Student: The target is a DUF11 domain-containing protein from Bacilli: KPEAIITPEYKNGKIKAEKTVNNPAPKLGEEVEYRITFRNVVEHGKLAKVKIKDELPNSLEFVEGSERAEGDNPKPLHVKVKNGIVLAEYPEITDTKERSIIFKAKV

The starting binder is a nanobody: QVQLVESGGGLVQAGGSLRLSCAASGRTVSDLVTGWFRQAPGKEREFVAAIGSGDGGTYYADSVKGRFTISRDNAKNTVYLQMNSLKPEDTAVYYCAADSEGLWDADDPSEYQYWGQGTQVTVSS

Co-folded model of the target and the binder:
Amino acid sequence: KPEAIITPEYKNGKIKAEKTVNNPAPKLGEEVEYRITFRNVVEHGKLAKVKIKDELPNSLEFVEGSERAEGDNPKPLHVKVKNGIVLAEYPEITDTKERSIIFKAKV
Amino acid sequence: QVQLVESGGGLVQAGGSLRLSCAASGRTVSDLVTGWFRQAPGKEREFVAAIGSGDGGTYYADSVKGRFTISRDNAKNTVYLQMNSLKPEDTAVYYCAADSEGLWDADDPSEYQYWGQGTQVTVSS
């Protein structure tokens, strides 16, 4: 199962994150949707940058154009998928609101 | 090939404002992460601000937060840096930089593929 690495750069906050999938047992040829959700859990804390990297296993094929972000500002600087690797970077986050990176893959 | 051309630099009194432009050609600017960097004589190049691709977020160096605003106009294929409340320490050559491939750290100049020639900003007392 793909592992997401989430790296906040500063320490006045604390991150809580999870990765979920809408169908854990897809049949060959089915699309599944992954969601990486995170938030700062320290009121008045700060995450100076949040970097997200998620590598898809070779058995999954990324669905081009499916990548997106959900949540309040700030939006991520980028959400890109290249060679089976999902990359995203968020600027400074000073609230405790939830934000997500979403993408689809095919079995 | 992406080309970046900065404009809008000049001489301004402290407390004043300038708006820098970075006109892109060769690629749609919404497909790029665009950053502004600056370099004063005898100093290392310093990150100023970045704007992301697509619906992109913005990121600012602590020294310019609240005074500078980065924005994008997709119709003109141009990224702007609005600089308000300028200080003499903002004096520098300002460079526009862009990346199309995906970067790990938007404030690291080594991760940007394309660079403009720079525009001089001088803030007098």

What is the site like?

Tutor: It consists of strands and adjoining loops, rich in lysines, with hydrophobic residues such as L77 and L87 and acidic ones such as E89. Numbering is sequential along each chain, not an antibody scheme. The structures are computed rather than measured, so every binding effect is a prediction. The starting nanobody has no reliable pose on the target. It is our first incumbent, the best design so far, on which each variant is built.

Student: Would L32F, in the binder's CDR1, strengthen its grip?

Tutor: No, predicted binding stays roughly where it is. The new aromatic ring finds no consistent partner on the target, and the incumbent stays.

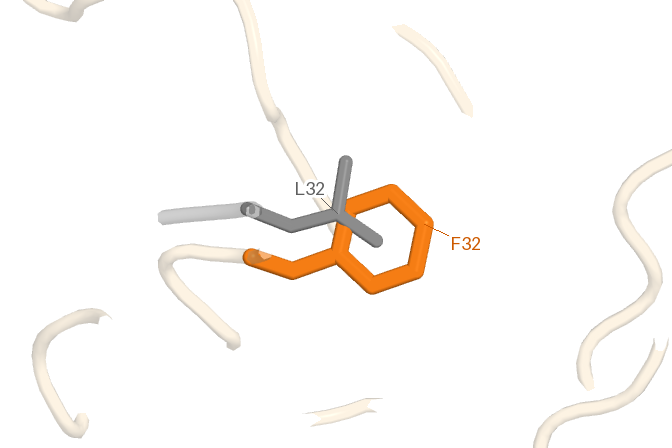
L32F, with no target residue near enough to draw; close-ups show old side chains gray, new ones orange and target residues blue. Dashes in these pictures mark polar contacts in a single prediction; the discussion ignores those that don't recur across predictions.

Student: Will G52I in CDR2, with W104H in CDR3, let it engage more strongly?

Tutor: No, less strongly, by prediction. One replacement adds branched bulk and the other shrinks an aromatic ring, but there is no dependable pose to explain the loss.

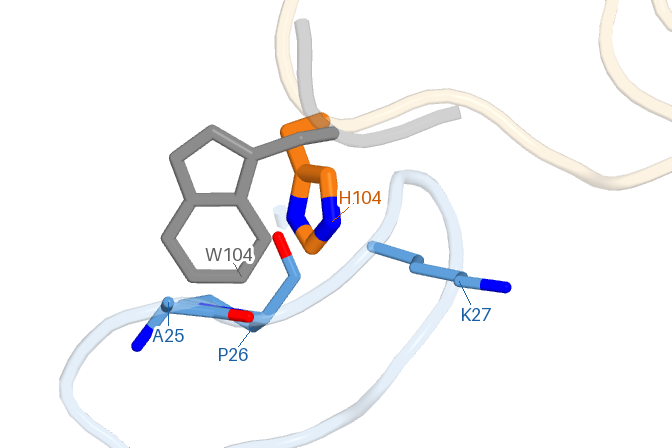
W104H with target A25, P26 and K27, the old binder laid onto the new pose.

Student: With G57S in CDR2, would it hold on more firmly?

Tutor: No, the modeled hold is less firm. Serine allows fewer backbone shapes than glycine, though with the pose unsettled that explanation is a guess.

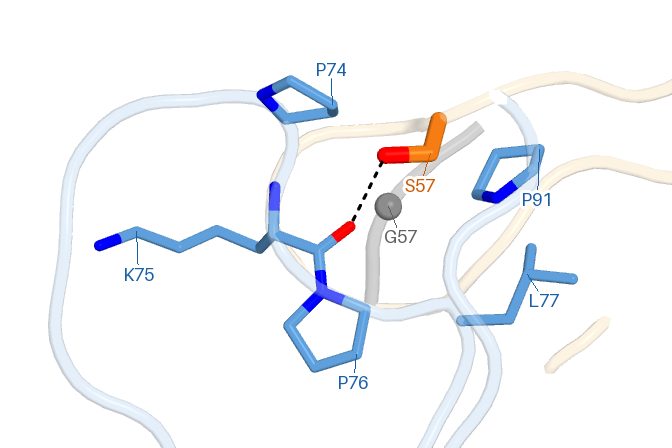
G57S with target P74, K75, P76, L77 and P91.

Student: Would S53A in CDR2, with D105Q in CDR3, be a step forward or backward?

Tutor: Backward: predicted binding worsens. A hydroxyl and a negative charge go together, and no trustworthy contacts show which matters.

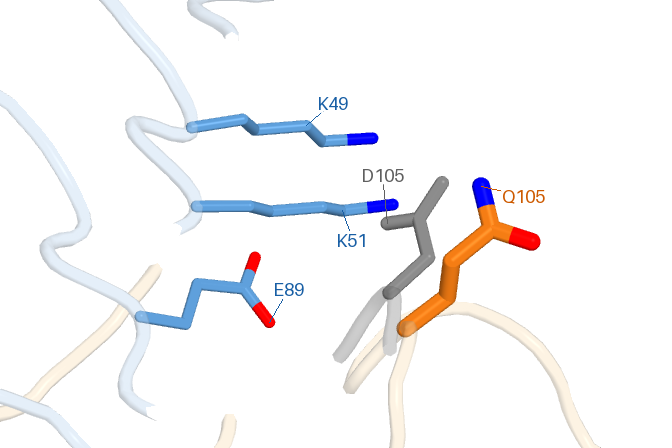
D105Q with target K49, K51 and E89.

Student: Would G52L alone tighten or loosen the grip?

Tutor: Loosen it, the prediction says. The pose remains uncertain, but this single replacement suggests that bulk is unwelcome at position 52.

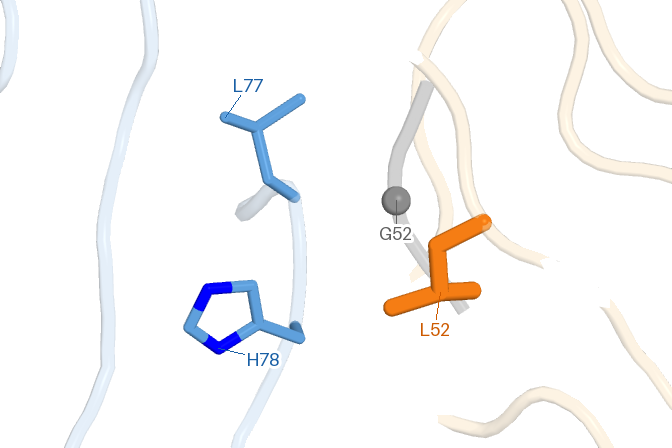
G52L with target L77 and H78.

Student: Would D105L strengthen binding?

Tutor: No, it weakens the computed grip. Leucine is about aspartate's size but uncharged, so the charge may matter, although there is still no clear pose to check.

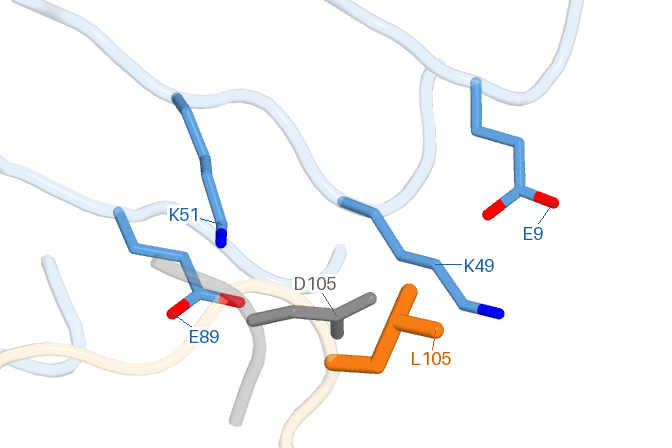
D105L with target E9, K49, K51 and E89.

Student: Will A50V and S53E, both in CDR2, let the binder engage more strongly?

Tutor: Yes, more strongly in the prediction, and a definite pose emerges. Binder V50 rests against target L77, a hydrophobic match. Binder E53 forms a backbone-to-backbone hydrogen bond with that leucine and a salt bridge with target K80. Valine's extra bulk and glutamate's charge plausibly anchor the loop, but neither can take sole credit. Both carry forward in the new incumbent.

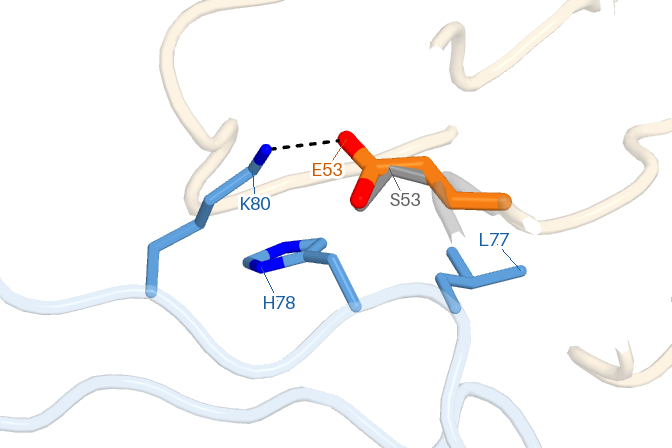
S53E with target L77, H78 and K80.

Student: With G52F and W104P, would it hold on more firmly?

Tutor: No, far less firmly, as modeled. In the incumbent, binder G52 grazes target L77, while binder W104 lies against target K51, K53 and L87. The variant has no reliable pose. Phenylalanine may crowd its surroundings, and proline removes a broad packing surface while constraining the backbone; either could be responsible.

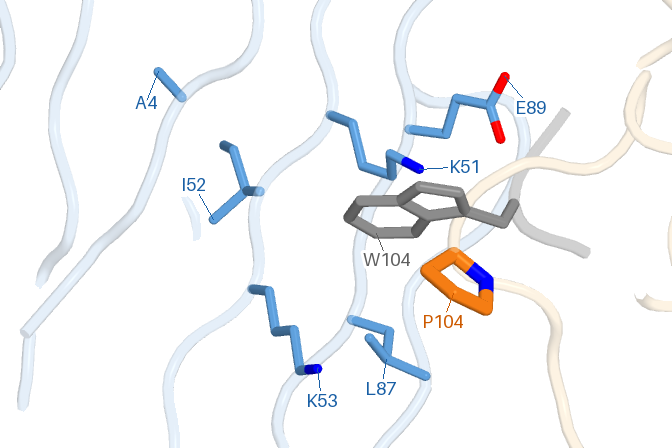
W104P with target A4, K51, I52, K53, L87 and E89.

Student: Would G52M be a step forward or backward?

Tutor: A large step backward in predicted binding. Glycine's light touch on target L77 gives way to an uncertain pose. Even flexible methionine fares badly, as does every variant enlarging this position, so it probably needs glycine's smallness or backbone freedom.

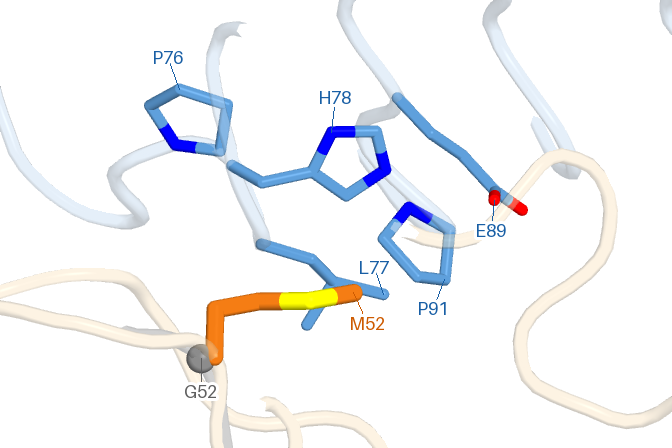
G52M laid onto the earlier design's pose, with target P76, L77, H78, E89 and P91.

Student: Would D105K tighten or loosen the grip?

Tutor: Loosen it greatly, by prediction. Binder D105 makes a salt bridge with target K51, though it also sits near the like-charged target E89. Lysine might seem to suit that glutamate, yet the pose becomes unreliable. Pairing with the target's lysine apparently matters more.

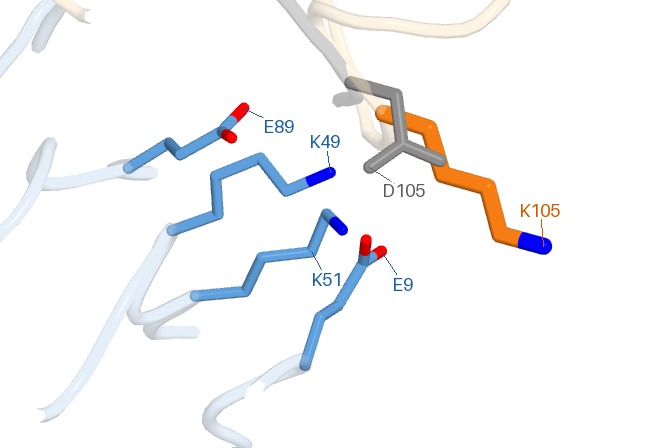
D105K with target E9, K49, K51 and E89.

Student: Would S100T in CDR3 strengthen the grip?

Tutor: No, expected binding is about the same. Both side chains only brush target K80, so the extra methyl group seems to add little. The incumbent stays.

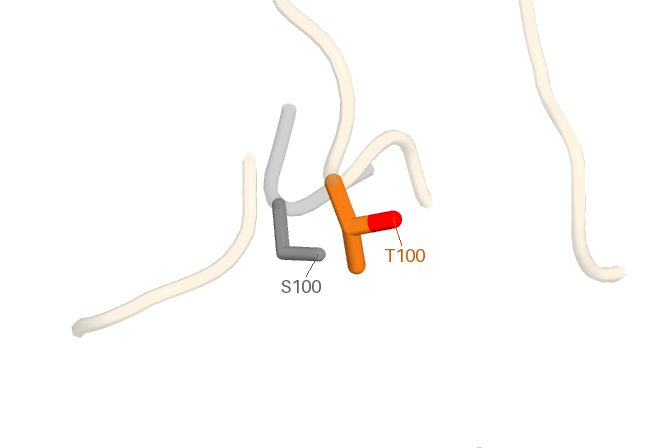
S100T, with no target residue near enough to draw.

Student: Will I51L in CDR2, with E101N in CDR3, let it engage more strongly?

Tutor: No, about as strongly in the model. Before and after, binder position 51 skims target L77, and position 101 skims target K80 and K82. Such marginal contacts may tolerate substitution. Neither replacement is kept.

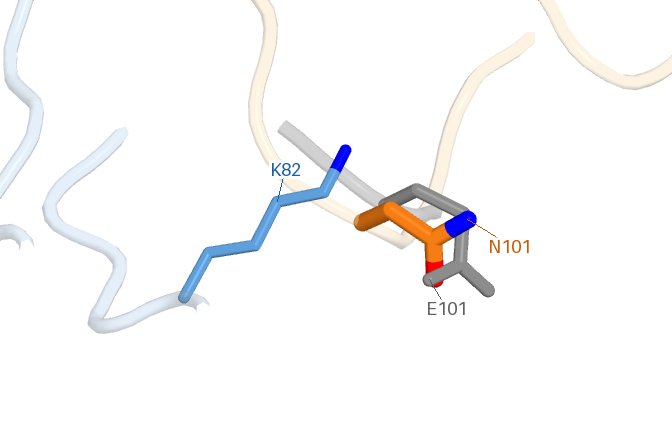
E101N with target K82.

Student: With T58L in CDR2, would it hold on more firmly?

Tutor: Yes, the predicted hold is firmer. Threonine has no consistent target contact, whereas leucine lightly touches target L77 and P91. Elsewhere, binder G102 gains a backbone hydrogen bond to target K82, binder D105 gains a salt bridge with target K49, and binder K65 is no longer near the like-charged target K46. The benefit may therefore come from a small resettling of the whole interface. T58L joins the incumbent.

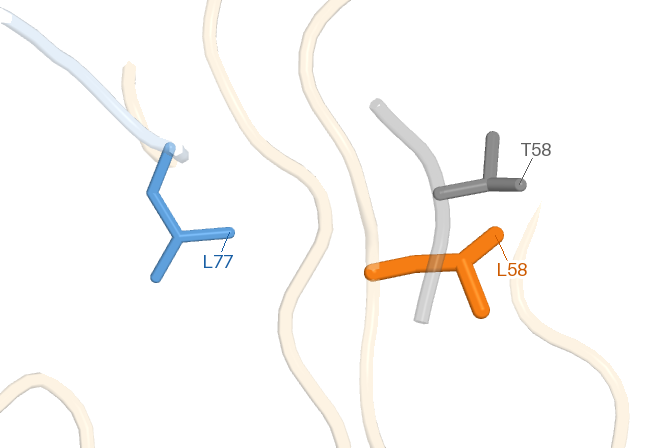
T58L with target L77.

Student: Would W104F be a step forward or backward?

Tutor: Backward: computed binding worsens sharply. Tryptophan lies against target T7, K51, I52 and K53. Phenylalanine keeps both lysines and picks up L87, but loses T7 and I52. Binder D62 gains a salt bridge with target K11, while binder K65 again approaches target K46. Tryptophan's larger ring system probably covers this patch better, so being aromatic seems insufficient.

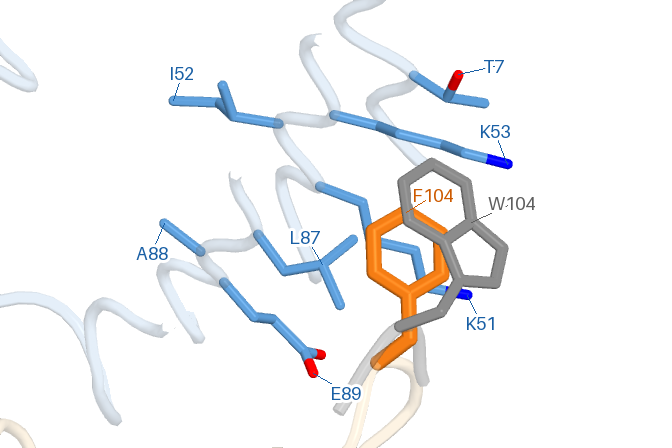
W104F with target T7, K51, I52, K53, L87, A88 and E89.

Student: Would L103R with D105N, both in CDR3, tighten or loosen the grip?

Tutor: Loosen it greatly, according to the prediction. Binder position 103 keeps its backbone hydrogen bond to target H78. Position 105 trades salt bridges with target K49 and K51 for a hydrogen bond to K51, while shedding the repulsion from E89. Binder E101 gains a salt bridge with target K82, but binder G102 loses its bond there, and binder K65 nears target K46. Losing the acid fits the other variants at 105, though adding arginine near a lysine-rich surface may also hurt.

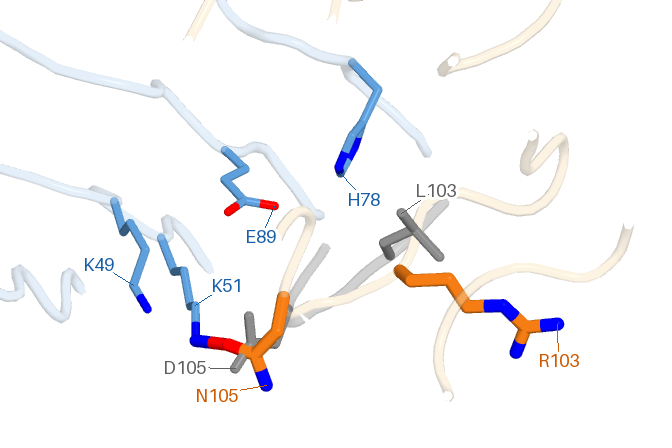
D105N and L103R with target K49, K51, H78 and E89.

Student: Would D55E in CDR2 strengthen the grip?

Tutor: Yes, it strengthens predicted binding, and it is kept. Either acid only grazes target K75. Glutamate's longer reach might improve the attraction, but the contacts do not explain the gain.

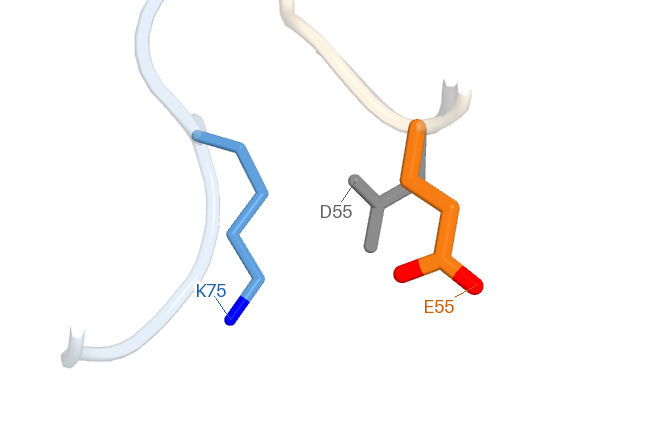
D55E with target K75.

Student: Which design is best overall?

Tutor: The one carrying A50V, S53E, D55E and T58L: QVQLVESGGGLVQAGGSLRLSCAASGRTVSDLVTGWFRQAPGKEREFVAVIGEGEGGLYYADSVKGRFTISRDNAKNTVYLQMNSLKPEDTAVYYCAADSEGLWDADDPSEYQYWGQGTQVTVSS

It is predicted to bind far better than the start, with moderate confidence in the modeled interface.

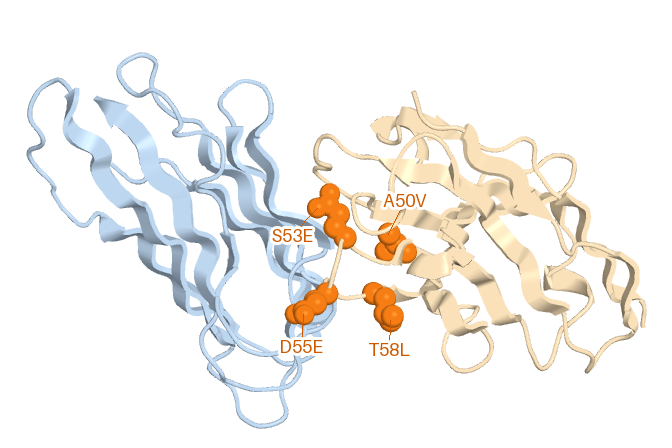
The final complex, target pale blue and binder pale orange, with side chains that differ from the start as orange spheres.

Student: So what does this target want from a binder?

Tutor: The predictions favor acids facing its lysines: binder E53 with target K80, binder D105 with target K49 and K51, and binder D107 with target K49. They favor hydrophobic packing around target L77 from binder V33, V50 and Y59, whose tyrosine also hydrogen-bonds to target E89, and a broad tryptophan at binder position 104. At the margins, they prefer leucine at 58 and glutamate at 55.

Backbone hydrogen bonds from binder E53, G57, L103 and A106 reach target L77, K75, H78 and E89 respectively, so those loop shapes look worth preserving. The predictions argue against enlarging binder G52 or G57, shrinking W104, and neutralizing or reversing the charge of D105.